The target is a diphthamide synthase domain-containing protein from Bacteroidota, and the sequence used here may represent a single domain of it.

The site draws on helices that include Tyr80, Met84, Asp108 and Tyr112, strands that include Thr37 and Ile69, and loops spanning Trp10 to Gly13 and Pro72 to Ser76. All structures and binding outcomes described here are computed predictions, not measurements.

Target sequence: MRKHKTYFNWSSGKDSALALYHLLKDEHFSVDELITTVNSHYNRVSMHGLRKELLLAQTNAIDIPVSLIELPEMPSMEVYEQKMNETVSRLKNDGFTHSAFGDIFLEDLRDYRDKQLAEVNVTSVYPLWKRNTKELLNEFLDLGFKP

Starting design, a 73-residue minibinder: GSSVFSDEEMERLVRIALRELRRTGLIPPDEEPTPRTAARYLRRQFEHYQEEGDASKADFYFKLAEYLRRKLQ

A model of the two together, with the target as the first chain:
């Protein structure tokens, strides 16, 4: 079975960690890279902190490569688009076909994102879409995440 | 690249975003934002999600804020 080559859009918080945990257990997907944004003025997401969150979530993701999208504090539209286009182009050249997100609820944000990704032939994936919030919280605590 | 969305689609997305900010209390319920104040609210959301590392939400709010800013010129 050929797995979908997937990059995961990481953000801090339980939804991102739970979404990644479930995606890693899904046999249809291969999660080969994590992507997150940082402000180039200072780095708010450290590699150590991200790896620690993954370890605490008891996932097999601790060794997945992480790429940081560094943006100026107040980017122009041109700089912003250049950084995003460079990232997406590189991912496509590396063979990625799927982009995964931890989002659960906001339909219009999903529609916006799906339309943008469709322009570059990348399929969006939402492992937790419309999941019960109480079930997710209980699962979060059962996996050993600290609030 | 160039915007995938027409001006009409961008205007709709701005309205949806501002409604969400009003629903969550980030815009006072009785305020009618001008294009200038709406752009400021949206840019605050961009900064918030950028700090959380959430590229997708940061992108959404950034592009909406820039759309309004450019119309003010």
């Amino acid at each position: 079975m050929r797995k979908h080559k997937t990059y995961f859009n990481w953000s801090s918080g339980k939804d991102s960690a739970l979404a990644l945990y479930h995606l890693l257990k899904d046999e249809h997907f291969s999660v080969d890279e994590l992507i997150t944004t940082v402000n180039s003025h200072y780095n708010r997401v450290s590699m150590h902190g991200l790896r620690k969150e993954l370890l605490l979530a008891q996932t097999n993701a601790i060794d997945i490569p992480v790429s940081l999208i560094e943006l100026p504090e107040m980017p122009s539209m041109e700089v912003y688009e250049q950084k995003m286009n460079e990232t997406v182009s590189r991912l496509k050249n590396d063979g990625f076909t799927h982009s995964a997100f931890g989002d659960i609820f906001l339909e219009d944000l999903r529609d916006y994102r799906d339309k943008q990704l469709a322009e570059v032939n990348v399929t969006s994936v939402y492992p937790l879409w419309k999941r019960n919030t109480k079930e997710l919280l209980n699962e979060f605590l059962d996996l050993g995440f600290k609030p | 690249g160039s915007s995938v969305f027409s001006d009409e689609e961008m205007e709709r997305l701005v309205r949806i975003a501002l409604r969400e900010l009003r629903r969550t209390g980030l815009i006072p319920p009785d305020e009618e934002p001008t294009p200038r104040t709406a752009a400021r609210y949206l840019r605050r959301q961009f900064e918030h999600y950028q700090e959380e590392g959430d590229a997708s939400k940061a992108d959404f709010y950034f592009k909406l804020a820039e759309y309004l800013r450019r119309k003010l010129q």

The starting design has no reliably modelled position on the target. Each trial is compared with the parent sequence, meaning the best design up to that point. Residues belong to the binder unless identified as the target's.

Trial 1 puts methionine in place of Phe5, glutamate in place of Asp59 and histidine in place of Phe60. In the prediction, this mutant looks like a step backward. Neither it nor the parent sequence docks convincingly, so no contacts can explain the difference. The starting design stays.

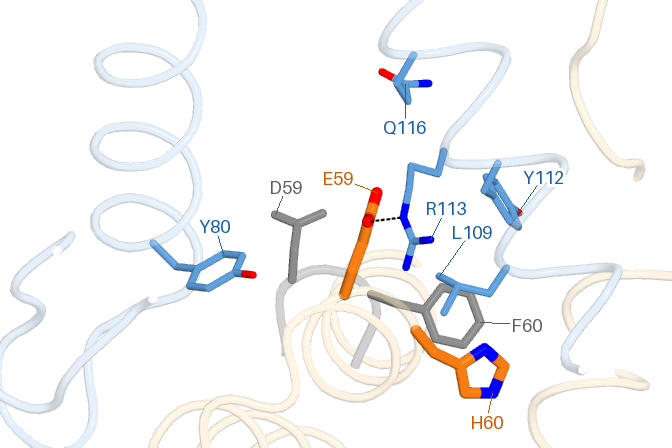
Glutamate in place of Asp59 and histidine in place of Phe60 near target Tyr80, Leu109 and Tyr112, with old side chains gray, new ones orange and target residues blue. Here and below, any dashes link polar atoms that lie close in one sampled model; the text counts only contacts that most of the models share.

Trial 2 evaluates isoleucine in place of Ala55, leucine in place of Lys57 and phenylalanine in place of Ala58, and the result is a far tighter predicted binder. A well-defined complex appears, with all three residues of helix 3 engaged. Ile55 rests against target Thr37, Ile69 and Met84, Leu57 against target Leu109, and Phe58 against target Leu71, Pro75 and Tyr80. The added hydrocarbon probably covers this largely nonpolar surface better than small alanines and a charged lysine can, although the credit cannot be divided. This becomes the parent sequence.

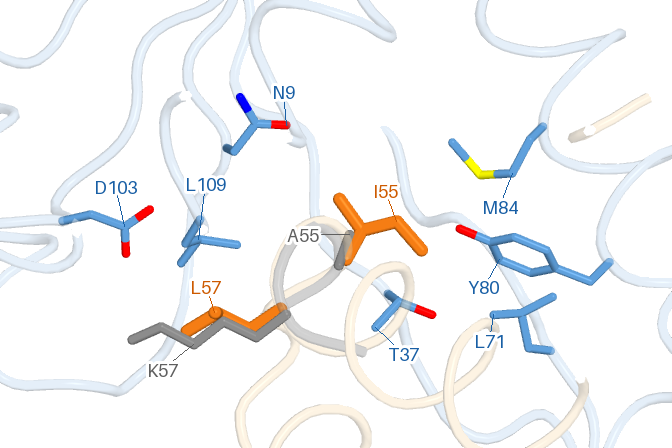
Isoleucine in place of Ala55 and leucine in place of Lys57, with target Thr37, Tyr80, Met84 and Leu109.

Trial 3 has tyrosine in place of Phe46 and arginine in place of Glu47, both in helix 2. The predicted consequence is strengthened binding. Glu47 only grazes target Met74, whereas Arg47 lies against target Glu73 and forms a salt bridge with it. Tyr46 gives up most of the phenylalanine's contact with target Met74. Turning a negative charge positive beside an acidic residue is the likelier source of the gain, and both replacements are carried forward.

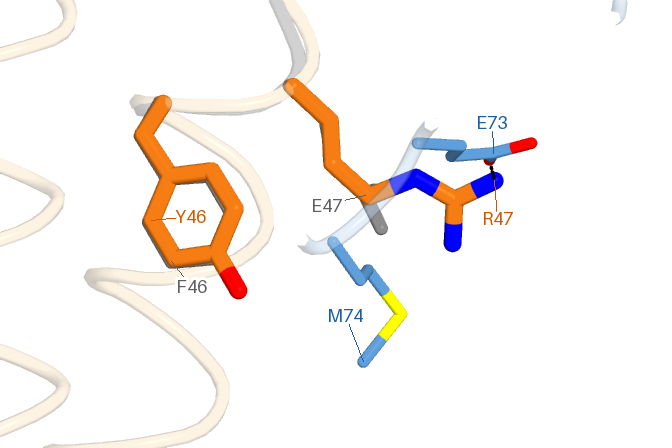
Arginine in place of Glu47 and tyrosine in place of Phe46, with target Glu73 and Met74.

In trial 4, aspartate in place of Glu51 and leucine in place of Arg70 make for a worse predicted binder. Neither position touches the target consistently, before or after. Neighboring Glu52 loses a backbone hydrogen bond to target Ser12, so the effect may be indirect. The parent sequence is kept.

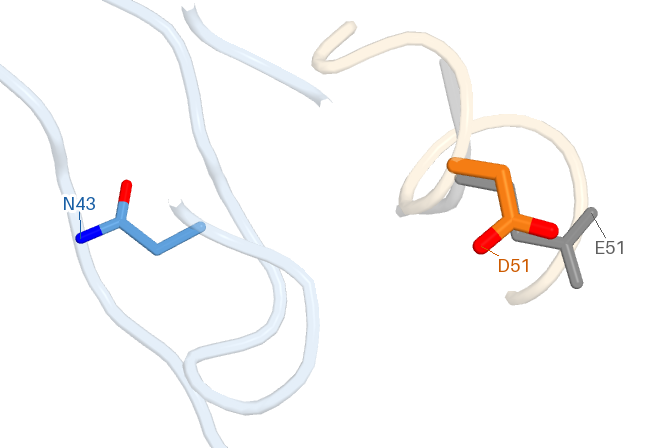
Aspartate in place of Glu51, with target Asn43.

Trial 5 introduces methionine in place of Arg12, serine in place of Glu52 and tyrosine in place of Phe62. The modelling suggests much poorer binding. Arg12 forms a salt bridge with target Asp108, while uncharged Met12 finds no lasting partner. Ser52 keeps the backbone pairing with target Ser12. Tyr62 keeps the phenylalanine's packing on target Pro75, Met77 and Tyr80 and adds hydrogen bonds to that stretch of backbone. The lost salt bridge is a plausible cause, though it is not tested alone. The variant is dropped.

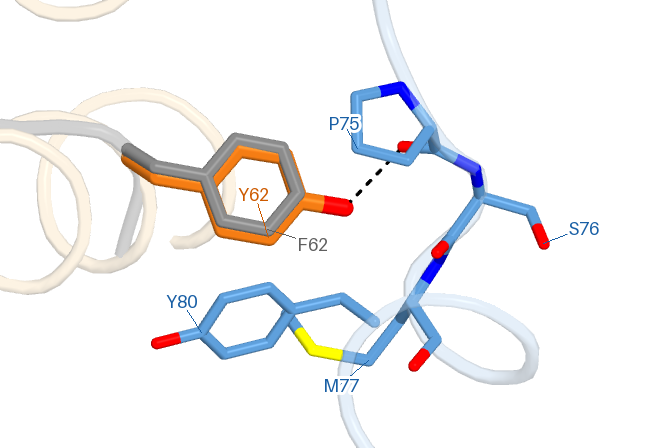
Tyrosine in place of Phe62, with target Pro75, Ser76, Met77 and Tyr80.

Trial 6 uses leucine in place of Asp59 and glutamine in place of Arg70. The complex is predicted to hold together far less tightly, and its arrangement becomes uncertain. In the parent sequence, Asp59 hydrogen-bonds to target Tyr80 and Tyr112, while Arg70 has no regular contact. Leucine is similar in size to aspartate but its side chain cannot accept hydrogen bonds, which suggests that this spot needs a polar group. Neither replacement is kept.

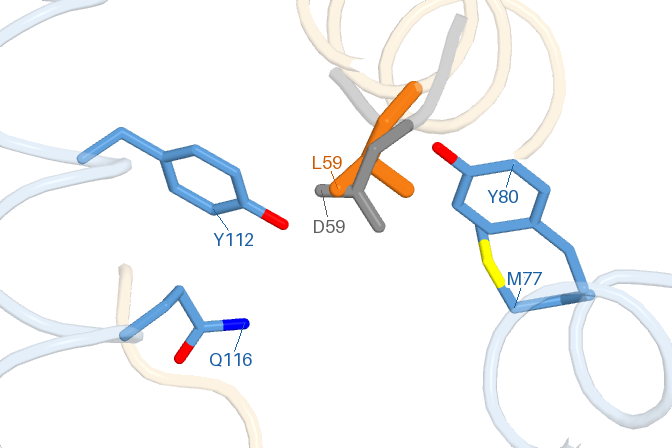
Leucine in place of Asp59, with target Tyr80, Tyr112 and Gln116.

Trial 7 has methionine in place of Gly53 and leucine in place of Ile55. As modelled, this is a long step backward, and the binder shifts on the target. Gly53, in the loop before helix 3, bonds through its backbone to target Thr36 and Thr37. Met53 keeps only the Thr36 bond and leans on target Arg51, Lys52 and Leu55. The binder's Leu55 misses target Ile69, and Glu52 loses its bonds to target Ser12. The loop may have little room for a side chain at 53, though the differently branched leucine could also contribute. The parent sequence stands.

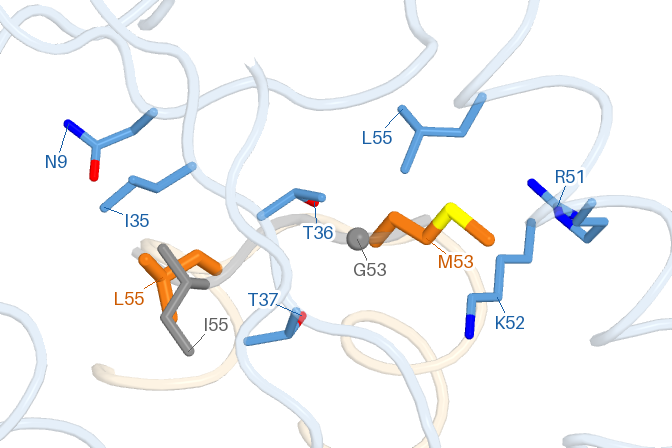
Leucine in place of Ile55 and methionine in place of Gly53, with target Ile35, Thr36, Thr37 and Arg51.

Trial 8 tests valine in place of Ser2, isoleucine in place of Gln50 and valine in place of Ile55, giving a looser predicted binder. Position 2 stays clear of the target, and Val55 retains the isoleucine's partners. Gln50 hydrogen-bonds to the backbone of target Leu71 and Pro72, whereas Ile50 packs on target Val38, Asn39 and Leu71 and bonds to target Thr37 through its own backbone. Glu51 gains contacts but comes close to the like-charged target Glu73. That repulsion and the lost glutamine bonds may outweigh the new packing. The variant is set aside.

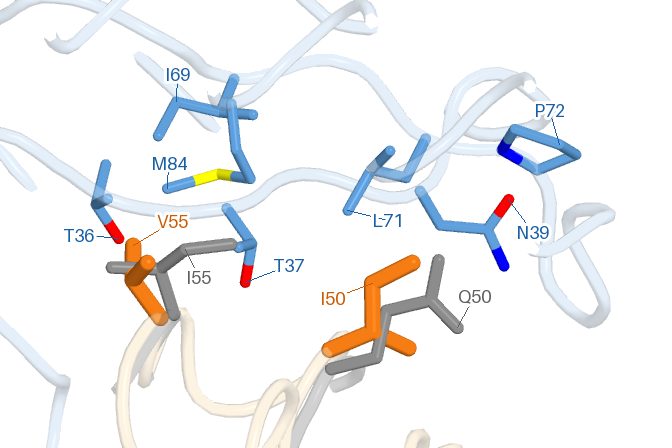
Valine in place of Ile55 and isoleucine in place of Gln50, with target Thr37, Asn39, Ile69 and Leu71.

Trial 9 combines serine in place of Gly53, glutamine in place of Ser56 and tyrosine in place of Phe62. The computed consequence is greatly weakened binding. Ser53 bonds to the backbone of target Thr37, but the glycine's own backbone bonds are gone. Gln56 stays by target Phe101 and Arg113, and Tyr62 again adds hydrogen bonds but no longer packs on target Pro75. Arg47 also loses its salt bridge to target Glu73. As in trial 7, a side chain at 53 may disturb the loop, although Tyr62, shared with trial 5, is also suspect. Nothing is carried forward.

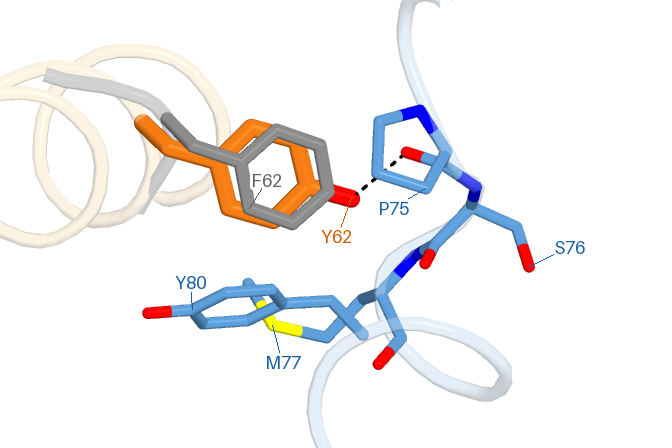
Tyrosine in place of Phe62, beside target Pro75, Ser76, Met77 and Tyr80.

In trial 10, alanine in place of Ile16, glycine in place of Ser56 and phenylalanine in place of Glu66 make for a better predicted binder. Ala16 still touches target Asp108, and Leu13 now joins it there. Gly56 gives up the serine's contact with target Phe101 and bonds to target Arg113 through its backbone. Phe66 inherits the contact with target Met77, whose nonpolar side chain should suit a ring better than a carboxylate. That match, or a closer seating allowed by the smaller residues, may explain the gain, despite Phe58 leaving target Pro75 and some hydrogen bonds lapsing at Gln50 and Glu52. This is the new parent sequence.

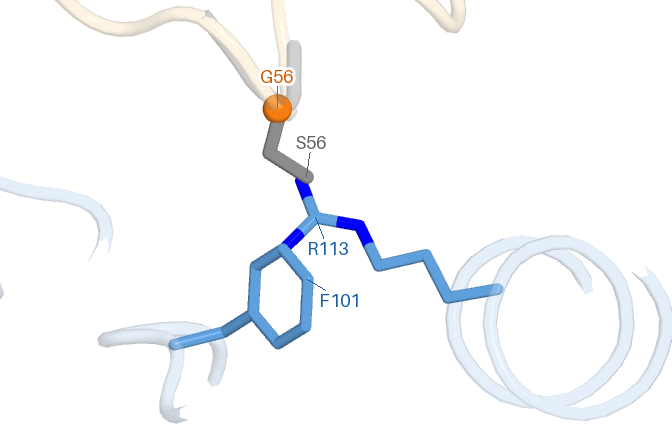
Glycine in place of Ser56, with target Phe101 and Arg113.

Trial 11 puts lysine in place of Leu13, tyrosine in place of Arg47 and methionine in place of Phe62. The calculation points to much poorer binding. Lys13 keeps the leucine's packing and adds salt bridges to target Asp108 and Asp111. Tyr47 trades the salt bridge with target Glu73 for a hydrogen bond, and Met62 touches the same residues as the ring it replaces. Elsewhere, Val4 lets go of target Lys115 and Ile55 of target Asn9. With gains and losses so mixed, the contacts do not readily explain the size of the drop. The parent sequence is unchanged.

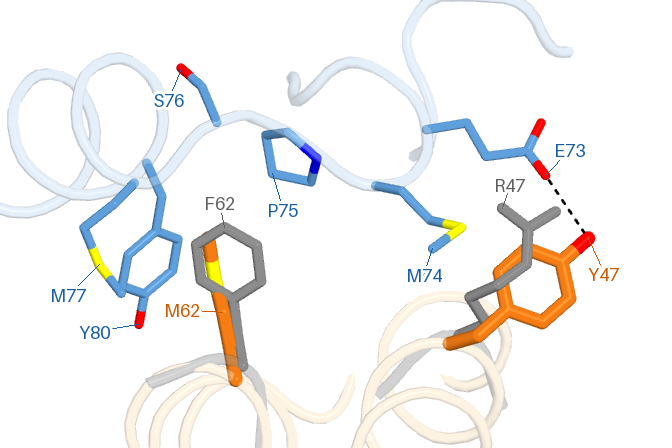
Methionine in place of Phe62 and tyrosine in place of Arg47, with target Glu73, Met74, Met77 and Tyr80.

Trial 12 has tyrosine in place of Phe5, threonine in place of Glu52 and tyrosine in place of Phe60. The variant is expected to bind far less tightly and has no dependable placement. In the parent sequence, Phe5 lies on target Tyr112, Lys115 and Gln116, Phe60 lies on target Leu109 and Tyr112, and Glu52 pairs with the backbone of target Ser12. The added hydroxyls may be hard to bury, or branched threonine may strain the end of helix 2. The variant is discarded.

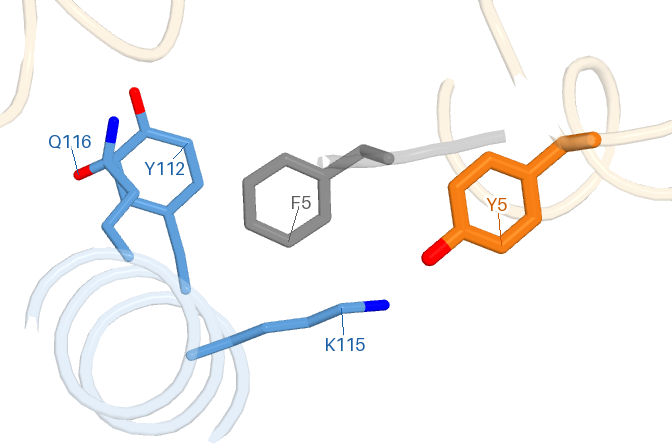
Tyrosine in place of Phe5, overlaid on the parent sequence's pose, with target Tyr112, Lys115 and Gln116.

Trial 13 brings tyrosine in place of Arg12, valine in place of Leu57 and proline in place of Asp59. The prediction makes this a major setback, with no settled complex. The replacements remove the charge that pairs with target Asp108, shorten the side chain on target Leu109, and remove the carboxylate that now bonds to target Tyr80, Tyr112 and Gln116. Proline may also distort helix 3. The parent sequence stays.

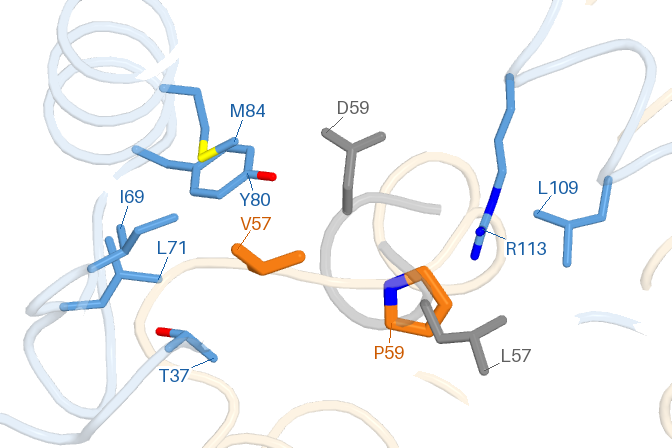
Valine in place of Leu57 and proline in place of Asp59, overlaid on the parent sequence's pose, with target Tyr80, Leu109 and Arg113.

Trial 14 evaluates tyrosine in place of Arg12, lysine in place of Gln50 and valine in place of Ile55. The result is a far looser predicted binder whose position is unresolved. Gln50 bonds to the backbone of target Pro72 in the parent sequence, and Ile55 sits among the target's strands. Valine at 55 still allows docking in trial 8, so suspicion falls more on Lys50 and on the loss of Arg12 with its salt bridge. None of these replacements is retained.

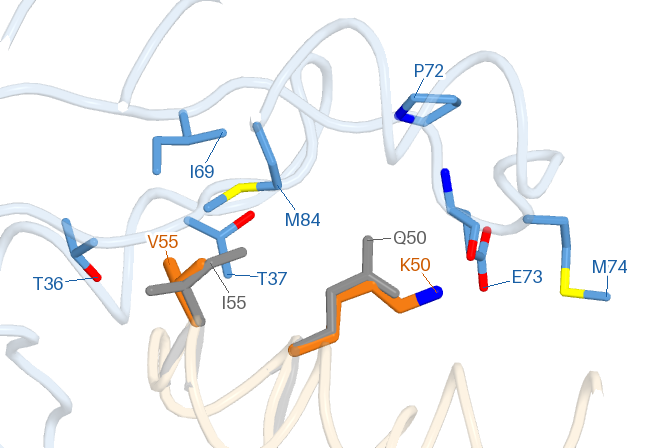
Valine in place of Ile55 and lysine in place of Gln50, overlaid on the parent sequence's pose, with target Thr37, Ile69, Pro72 and Met84.

Trial 15 uses aspartate in place of Glu51, histidine in place of Glu52 and valine in place of Leu57. The predicted consequence is weakened binding. Position 51 remains without a steady partner, and His52 keeps the backbone pairing with target Ser12 while adding a hydrogen bond to it. Leu57 sits firmly on target Leu109, but the shorter Val57 only brushes it, along with target Asp103 and Arg113. Lost packing is a likely cause, though Asp51 also features in the decline of trial 4. The parent sequence is kept.

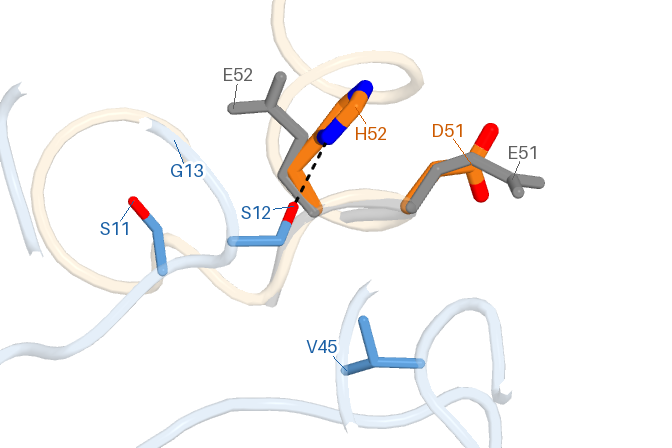
Histidine in place of Glu52 and aspartate in place of Glu51, with target Ser11, Ser12, Gly13 and Val45.

In trial 16, arginine in place of Ser2, tyrosine in place of Asp54 and valine in place of Phe60 make for a much worse predicted binder, with no trustworthy docking. Ser2 has no regular contact to lose. Asp54 sits against target Ser11, where a bulky ring may not fit, and valine probably cannot cover target Leu109 and Tyr112 as Phe60 does. The variant is dropped.

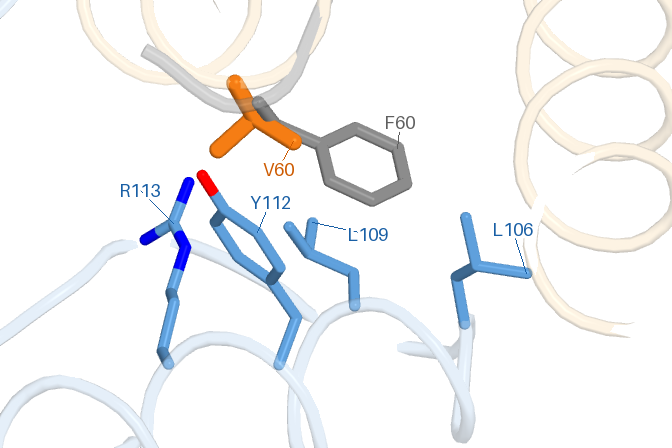
Valine in place of Phe60, overlaid on the parent sequence's pose, with target Leu106, Leu109, Tyr112 and Arg113.

The best design overall comes from trial 10 and carries the replacements of trials 2, 3 and 10. It is predicted to bind far better than the starting design, through a confidently modelled interface.

Final design: GSSVFSDEEMERLVRAALRELRRTGLIPPDEEPTPRTAARYLRRQYRHYQEEGDIGLFDFYFKLAFYLRRKLQ

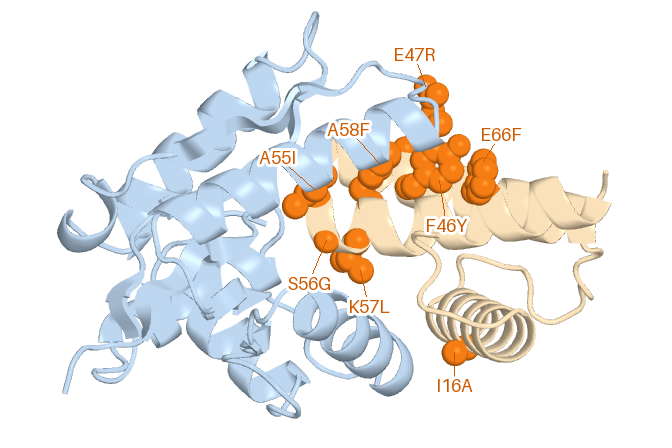
The whole final complex, with the target pale blue, the binder pale orange and side chains that differ from the start as orange spheres.

The predictions favor a binder that presents a hydrophobic helix 3 to this target. Ile55 reaches the target's strands and Met84, Leu57 and Phe60 cover target Leu109, Phe58 meets target Leu71 and Tyr80, and Phe62 and Phe66 lie on target Met77. Within that face, position 59 appears to need a hydrogen-bond acceptor such as aspartate for target Tyr80, Tyr112 and Gln116. Glycine suits position 53, where the backbone pairs with target Thr37, and is accommodated at 56. Around the edge, the predictions favor arginines at 12 and 47 opposite target Asp108 and Glu73, glutamine at 50 by the backbone of target Pro72, and Phe5 against target Tyr112.

They disfavor designs that remove either arginine or Asp59, add a side chain at 53, shorten Ile55 or Leu57, or exchange the phenylalanines at 5, 60 and 62, even where new polar contacts appear. Because every trial combines replacements, these preferences are inferences from groups of changes.